The target is a bacterial DUF192 domain-containing protein.

Target sequence: MLFIYPQEQNLSFWMKNTKIPLSIAFINSEEIITQIDSMTPYSLMSHTSKEKVKYALEMEQGWFSKNGIEVGNKVDLSPEIRSLKTE

Starting antibody Fv, numbered sequentially along each chain: VH: QVKLQQSGAEFVKAGASVKLSCKTSGYTFNSYYVHWVKQSPGQGLEWIGEIFFEYGKTNYNQKFKGKATLTVDKSSSTAYMHLNSLTSEDSAVYYCTSYYDFEASWGQGTTVTVSS VL: DIELTQSPLSLPVSLGDQASISCTSSQSLLAGQGDSLLHWYLQKPGQSPKLLIYTVSNRASGVPDRFSGSGSGTDFTLKISRVEAADLGIYFCSQGLNPNETFGGGTKLEIK

Predicted structure:
Amino acid sequence: MLFIYPQEQNLSFWMKNTKIPLSIAFINSEEIITQIDSMTPYSLMSHTSKEKVKYALEMEQGWFSKNGIEVGNKVDLSPEIRSLKTE
Amino acid sequence: QVKLQQSGAEFVKAGASVKLSCKTSGYTFNSYYVHWVKQSPGQGLEWIGEIFFEYGKTNYNQKFKGKATLTVDKSSSTAYMHLNSLTSEDSAVYYCTSYYDFEASWGQGTTVTVSS
Amino acid sequence: DIELTQSPLSLPVSLGDQASISCTSSQSLLAGQGDSLLHWYLQKPGQSPKLLIYTVSNRASGVPDRFSGSGSGTDFTLKISRVEAADLGIYFCSQGLNPNETFGGGTKLEIK
């Protein structure tokens, strides 16, 4: 799931409603990944971006690693958004 | 039910090191954090750090960087905390904790007593 | 770091009294989904802390309804409507808005 905000800010997410392990990528306005966190289902702890960011992308745990995606990578979110819509 | 079983009390001399253990059970996956918390007489609870069990990634409270080292052994489902260069200020009860399913699971605590 | 300030530090009561404990945060604990990550624990003598309330007002499993939490922003309250002997111990608030978890200084609930 992709979250989009109107301005860069510190984002904070917790696994309130998610039953499977996820990873979250925090992405700045230049579409660069600044942080990737692993998240536990229904944990009482949030994951907060250390830097101000504009986007957050949630994927199944291990997805970023499998696709060779790391902190510092630039991503093109437009094709990703179009790909999610066609499914 | 998630359970955390900690190692027994430690009585050590100043300048020594100690390694505390926290055995986890009740998880059906490895995607969880084990946190460590210090409880000192008169100082309450202080978060030391966390380790992600799946691949051992750590985050530390800056106050405890250089003092504490967190590791995991997945084959035994055990998390460890190594405390080095012990002083009387390190005398405390140390807890491991984990958060899952809207629950907070705490180990029973390990008392470390450091003698001069 | 996010500081949590509890008040009072000691709260003497008679059994059956109502008790109220305050926790004030140095900054907002609001996460992106609209929940404040403020939690309450009870530590009974000789035991580890046990979760009572998560995210301000939700009772953890098995916690009696005489425990209630409220608050928003930076100011939070734990109430016990009728104190029982089993409720005696030290109460802590905590915040889960990482990266550095922090705890209040504790409130000792004890018999007069």

All structures and binding effects described here are computed predictions, not measurements.

## Mutant 1

Heavy-chain Y99V replaces a CDR-H3 tyrosine that lies against target S43, L44 and M45. The mutant is a poorer predicted binder than the starting design, which is retained. Valine still meets S43 and L44 but not M45, and heavy-chain D101 loses its backbone hydrogen bond to target Y42. A short, branched side chain probably fills this space less well than the ring.

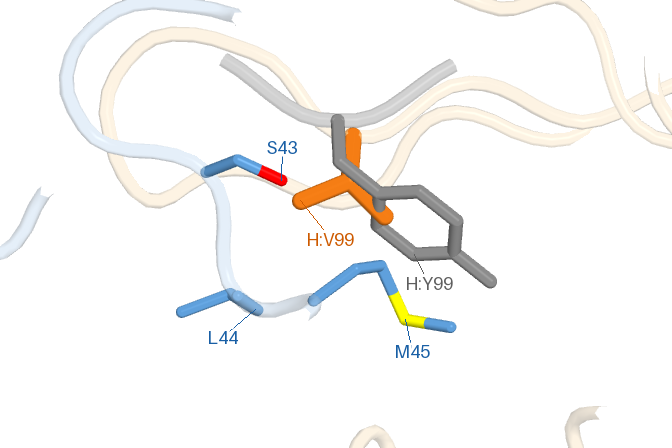
Heavy-chain Y99V beside target S43, L44 and M45, with the old side chain gray, the new one orange and target residues blue. Throughout, dashed lines are the polar contacts of just the one model drawn; the text follows the consensus of the predictions, so the two can differ.

## Mutant 2

Heavy-chain Y100, also in CDR-H3, rests on target P41. The substitution Y100Q is predicted to improve binding, and this mutant becomes the best design so far. Glutamine only grazes target T40 to S43, while neighboring heavy-chain Y99 trades its packing against S43 for a backbone hydrogen bond. Removing the ring may let the loop settle more favorably, although other contacts disappear and the cause is unclear.

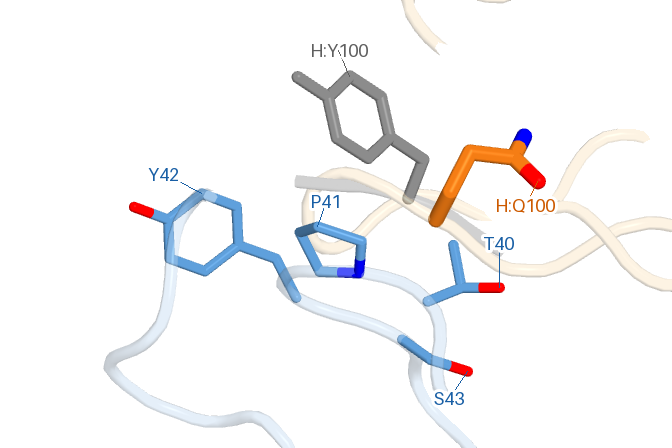
Heavy-chain Y100Q with target T40, P41, Y42 and S43.

## Mutant 3

Light-chain T55V alters a CDR-L2 residue touching target W14, and light-chain L97M alters a CDR-L3 residue that skims target S12, S46 and T48. The pair ranks about level with the best design so far and is not kept. Valine, similar in shape to threonine, preserves the W14 contact, and methionine remains as peripheral as leucine.

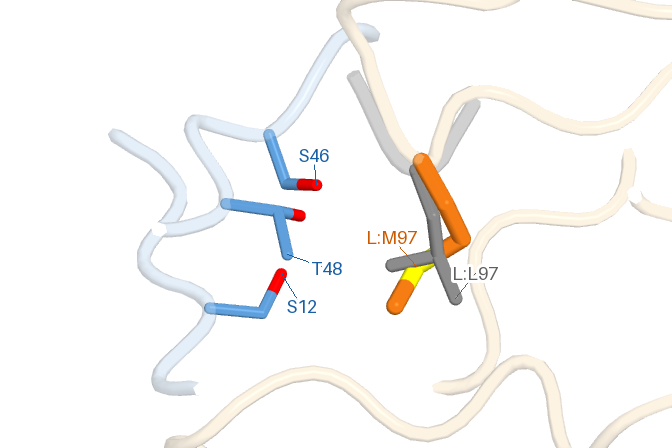
Light-chain L97M with target S12, S46 and T48.

## Mutant 4

Heavy-chain Y99S removes the ring that now contacts target L44 and M45, at a residue whose backbone bonds to target S43. The mutant ranks worse and is set aside. Serine hydrogen-bonds to S43 and the L44 backbone but, like valine, misses M45. These polar contacts apparently cannot make up for the tyrosine's broad surface.

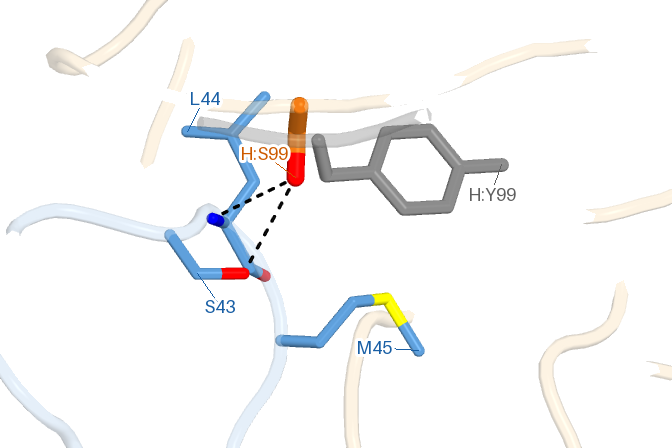
Heavy-chain Y99S with target S43, L44 and M45.

## Mutant 5

This mutant combines heavy-chain F102L with light-chain G32N and P99N. F102 in CDR-H3 lies against target W14 and Y42, G32 in CDR-L1 makes only a backbone hydrogen bond with target S12, and P99 in CDR-L3 has no persistent contact. The result is a better predicted binder, and all three substitutions are carried forward.

L102 keeps the earlier contacts, including a backbone bond with Y42, and adds target L44. N32 spreads across target L11, S12 and F13 and makes a further hydrogen bond to the S12 backbone, while N99 bonds to the target T48 backbone. Asparagine's amide suits exposed backbone groups, but any of these changes could account for the gain.

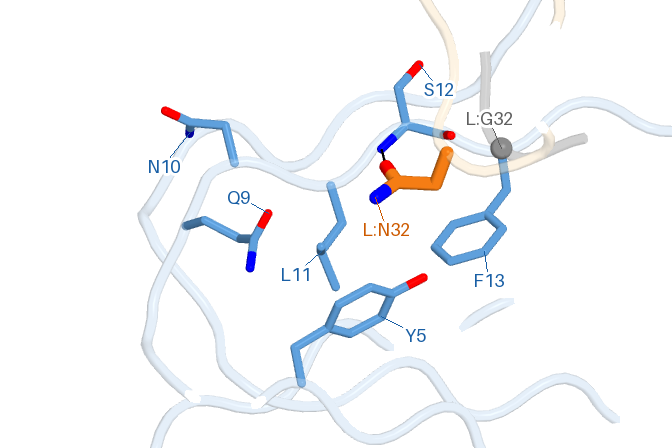
Light-chain G32N with target Y5, Q9, N10, L11, S12 and F13.

## Mutant 6

Light-chain L37I rearranges a CDR-L1 side chain that touches target W14 and S46. Predicted binding is essentially unchanged, so leucine stays. Isoleucine keeps W14 and gives up S46, suggesting that nonpolar contact with the tryptophan is the more important of these interactions.

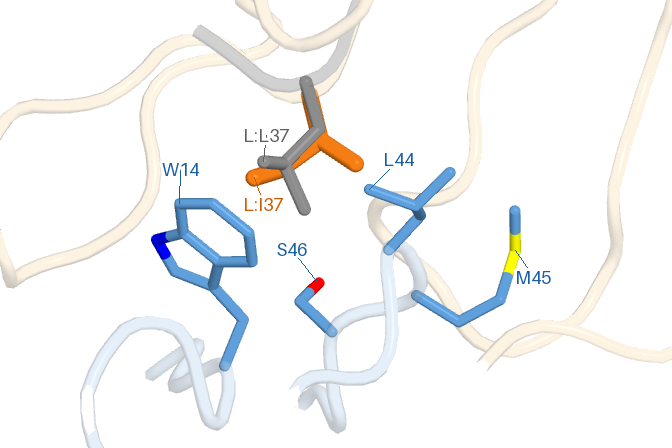
Light-chain L37I with target W14, L44, M45 and S46.

## Mutant 7

Heavy-chain K57Y is paired with light-chain D35W. K57 in CDR-H2 only brushes target I36, whereas D35 in CDR-L1 hydrogen-bonds to target W14 and forms a salt bridge with target K16. The mutant ranks far worse and is discarded.

Y57 remains marginal. W35 contacts target S12, F13, W14 and S46 but makes neither polar interaction, and heavy-chain S31 loses its bonds to target M39 and T40. Replacing the charge partner of K16 with a bulky ring is a plausible cause, though it is not tested alone.

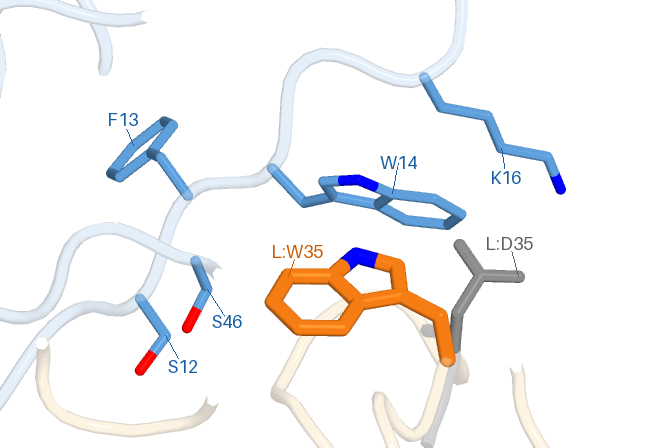
Light-chain D35W with target S12, F13, W14, K16 and S46.

## Mutant 8

The substitutions are heavy-chain S31H, D101M and L102W. S31 in CDR-H1 touches target P21 and hydrogen-bonds to target M39, T40 and Q61. D101 and L102 pair with the target Y42 backbone, and L102 also meets target W14 and L44. Together the changes are predicted to impair binding severely, and none is kept.

H31 loses the M39 bond, and M101 lies against Y42 without the backbone pairing. W102 contacts target K16 and Y42 but leaves W14 and L44. The larger side chains may disturb a close fit, with their separate shares unknown.

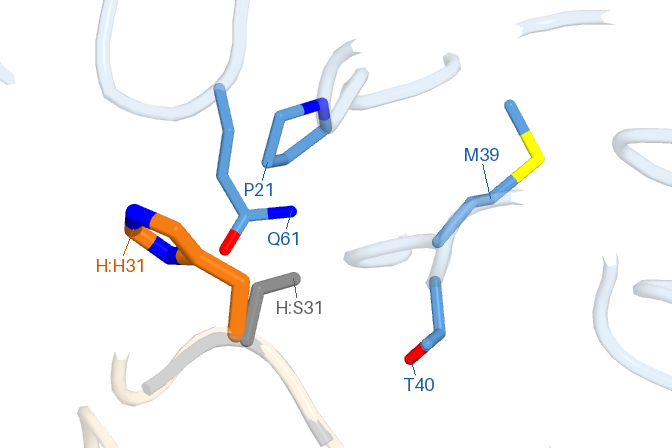
Heavy-chain S31H with target P21, M39, T40 and Q61.

## Mutant 9

Light-chain L37M and L97F replace one leucine touching target W14 and S46 and another whose backbone bonds to target S46 and T48. This mutant ranks better and takes over as the best design so far.

M37 extends to target L44 and M45 while retaining W14 and S46. F97 keeps the backbone bonds and lays its ring against target S12 and T48. A flexible methionine and a broad ring probably cover more of the surface than the leucines did, although either could supply most of the benefit.

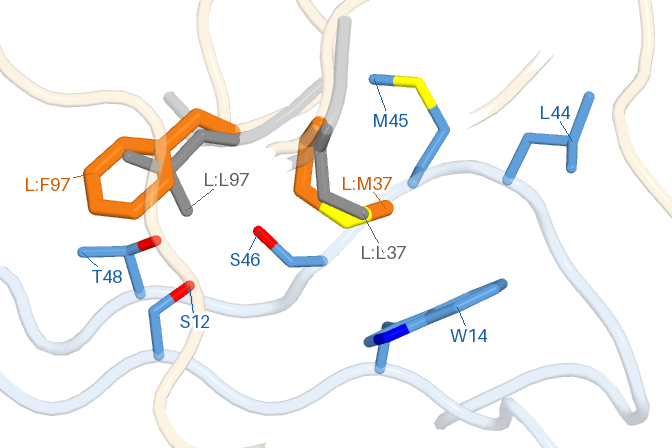
Light-chain L37M and L97F with target S12, W14, L44, M45, S46 and T48.

## Mutant 10

Heavy-chain N59V accompanies light-chain T55E and E101S. N59 in CDR-H2 grazes target K50, T55 contacts target W14, and E101 in CDR-L3 lies against target M45. The combination is a much poorer predicted binder and is dropped.

V59 and S101 make no lasting contact, E55 leaves W14, and heavy-chain L102 loses its packing against target W14 and Y42. A charge may be unwelcome where threonine and valine both fit, but the shortened side chain beside M45 could also be responsible.

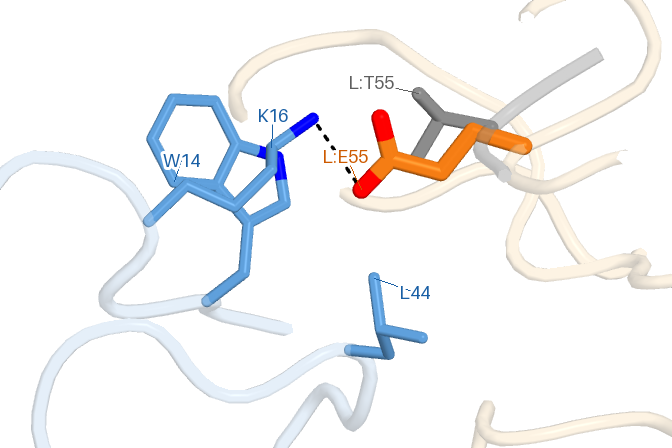
Light-chain T55E with target W14, K16 and L44.

## Mutant 11

Here heavy-chain Y33R and D101N join light-chain N98L. Y33 in CDR-H1 contacts target S38 and H47 and bonds to the S38 backbone, D101 pairs with the target Y42 backbone, and N98 in CDR-L3 skims target M45, S46 and T48. The ranking hardly moves, and the substitutions are not adopted.

R33 keeps the hydrogen bond without the ring's packing, N101 keeps the backbone pairing, and L98 settles against T48. The charge of D101 seems dispensable, although offsetting effects are possible.

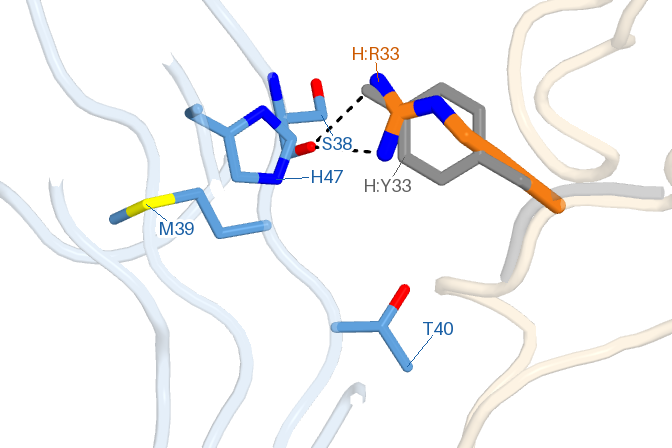
Heavy-chain Y33R with target S38, M39, T40 and H47.

## Mutant 12

Heavy-chain F29S is combined with light-chain Q33V and F97L. F29 in CDR-H1 rests on target P21 and P41, Q33 in CDR-L1 contacts target F13 and bonds to the target W14 backbone, and F97 covers target S12 and T48. The mutant ranks much worse, leaving the best design so far in place.

S29 loses the prolines, V33 loses F13 and the hydrogen bond, and L97 retains only its backbone bonds. Each side chain is smaller, so the penalty may reflect lost contact at several sites.

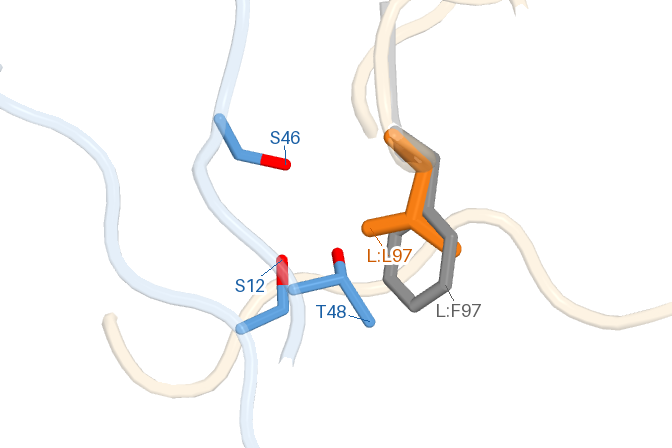
Light-chain F97L with target S12, S46 and T48.

## Mutant 13

Heavy-chain E103R reverses a CDR-H3 charge at the fringe of target L44, and light-chain G96A adds a methyl group to a CDR-L3 residue that bonds to target S46. Predicted binding stays about the same, and neither is retained. R103 remains peripheral, which may explain why its charge matters little. A96 keeps the backbone pairing with S46 and touches target M45, while heavy-chain H35 loses that methionine.

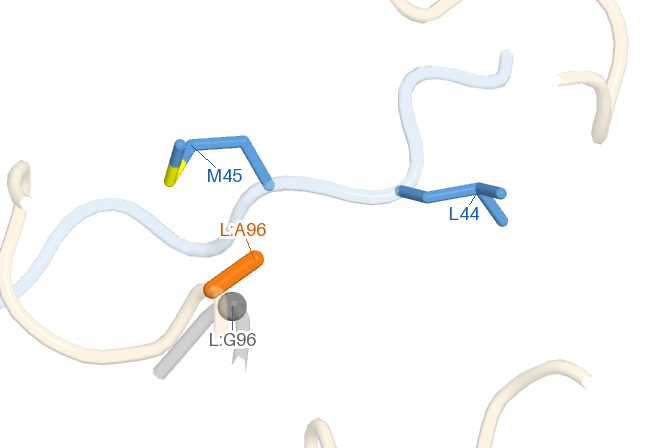
Light-chain G96A with target L44 and M45.

## Mutant 14

Heavy-chain Y32F, Q100T and L102Y are introduced together. Y32 in CDR-H1 and Q100 make only glancing contact around target T40, while L102 meets target W14, Y42 and L44. The mutant is a comparable predicted binder and is not carried forward.

F32 and T100 stay marginal. Y102 retains W14 and Y42, including the backbone pairing, and hydrogen-bonds to target N17. These new bonds may offset its loss of L44.

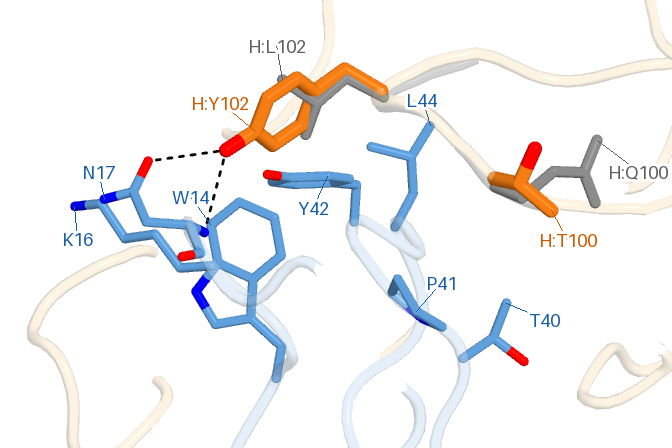
Heavy-chain L102Y and Q100T with target W14, K16, N17, T40, P41, Y42 and L44.

## Mutant 15

Heavy-chain Y99P and light-chain G96R change residues that bond through their backbones to target S43 and S46, respectively, with Y99 also touching target M45. The pair is predicted to impair binding and is rejected.

P99 preserves both contacts. R96 adds a bond to the S46 backbone and lies against M45, but light-chain M37 and E101 lose that methionine. Arginine may crowd its neighbors, or the missing tyrosine ring may again be costly; the contacts do not settle which.

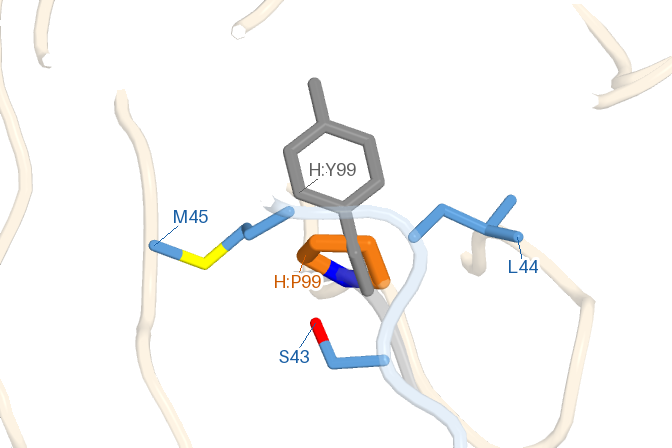
Heavy-chain Y99P with target S43, L44 and M45.

## Mutant 16

Heavy-chain L102V shortens the side chain that contacts target W14, Y42 and L44. It ranks worse, so leucine is kept. Valine touches only Y42 and loses the backbone hydrogen bond to it. This position probably needs enough reach to meet W14 while its backbone stays paired with Y42, as leucine, phenylalanine and tyrosine all allow.

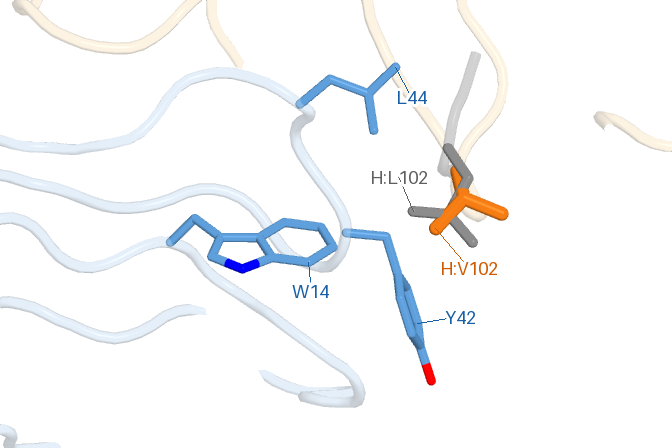
Heavy-chain L102V with target W14, Y42 and L44.

## Mutant 17

Heavy-chain L102F and light-chain N32G and M37L restore starting residues. L102 and M37 both reach target W14 and L44, and N32 covers target L11 to F13 and now also hydrogen-bonds to target Y5. Predicted binding is greatly impaired, and the reversions are discarded.

F102 loses L44, L37 loses L44 and target M45, and G32 keeps only its backbone bond with target S12. This supports the collective value of the replaced side chains without singling one out.

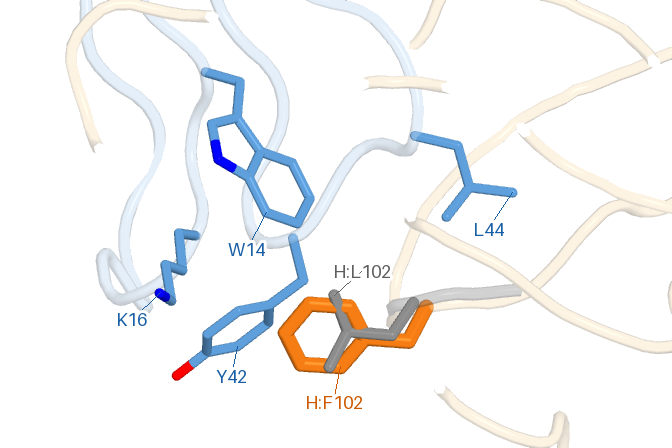
Heavy-chain L102F with target W14, K16, Y42 and L44.

## Mutant 18

Light-chain T55V, this time alone, replaces the hydroxyl of a residue touching target W14 with a methyl group. The mutant ranks about the same, and threonine stays. Valine maintains the contact, so compact shape appears to matter more here than the hydroxyl.

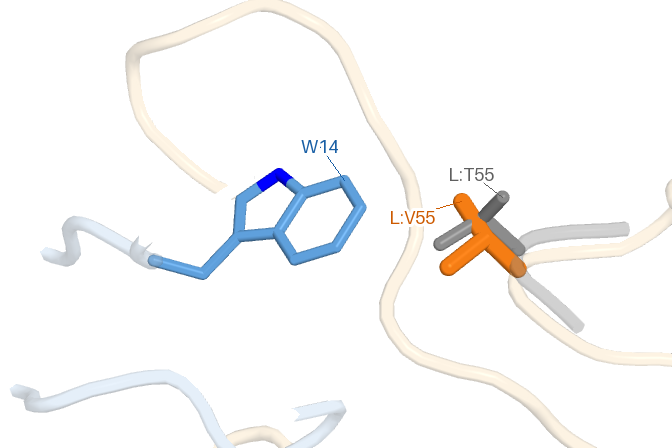
Light-chain T55V with target W14.

## The best design and what the predictions favor

Mutant 9 is the best design overall and a far better predicted binder than the start, with a confidently modelled interface. It carries heavy-chain Y100Q and F102L and light-chain G32N, L37M, L97F and P99N.

Final sequence: VH: QVKLQQSGAEFVKAGASVKLSCKTSGYTFNSYYVHWVKQSPGQGLEWIGEIFFEYGKTNYNQKFKGKATLTVDKSSSTAYMHLNSLTSEDSAVYYCTSYQDLEASWGQGTTVTVSS VL: DIELTQSPLSLPVSLGDQASISCTSSQSLLANQGDSMLHWYLQKPGQSPKLLIYTVSNRASGVPDRFSGSGSGTDFTLKISRVEAADLGIYFCSQGFNNNETFGGGTKLEIK

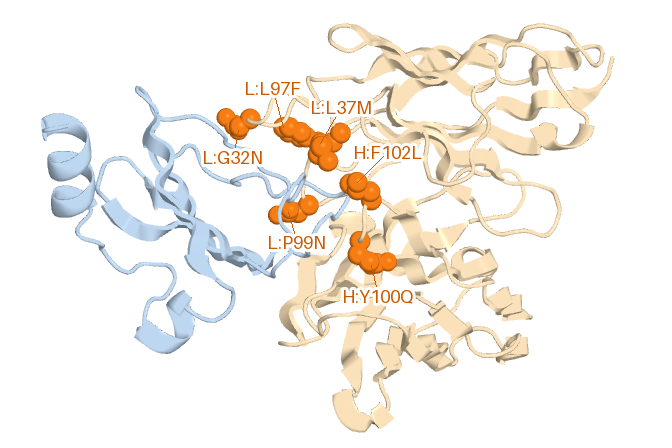
The final complex, with the target pale blue, the binder pale orange and side chains that differ from the start shown as orange spheres.

The predictions favor nonpolar coverage of target W14, L44 and M45, framed by backbone hydrogen bonds to target S12, Y42 and S46. In the heavy chain, that means tyrosine at 99 and a side chain at 102 that reaches W14, such as leucine, with glutamine preferred to tyrosine at 100. In the light chain, it means compact, uncharged threonine or valine at 55 and, on evidence from combined substitutions, asparagine at 32, methionine at 37 and phenylalanine at 97.

Grouped substitutions also argue for keeping light-chain D35 opposite target K16, light-chain Q33 at target F13, light-chain E101 at target M45, and heavy-chain F29 and S31 near target P21. Peripheral heavy-chain positions 32 and 103 appear tolerant. The predictions disfavor small residues at heavy-chain 99 and valine at heavy-chain 102 and, less certainly, tryptophan at heavy-chain 102 or light-chain 35, glutamate at light-chain 55 and arginine at light-chain 96. Extra hydrogen bonds alone do not reliably improve predicted binding, especially when nonpolar packing is given up for them.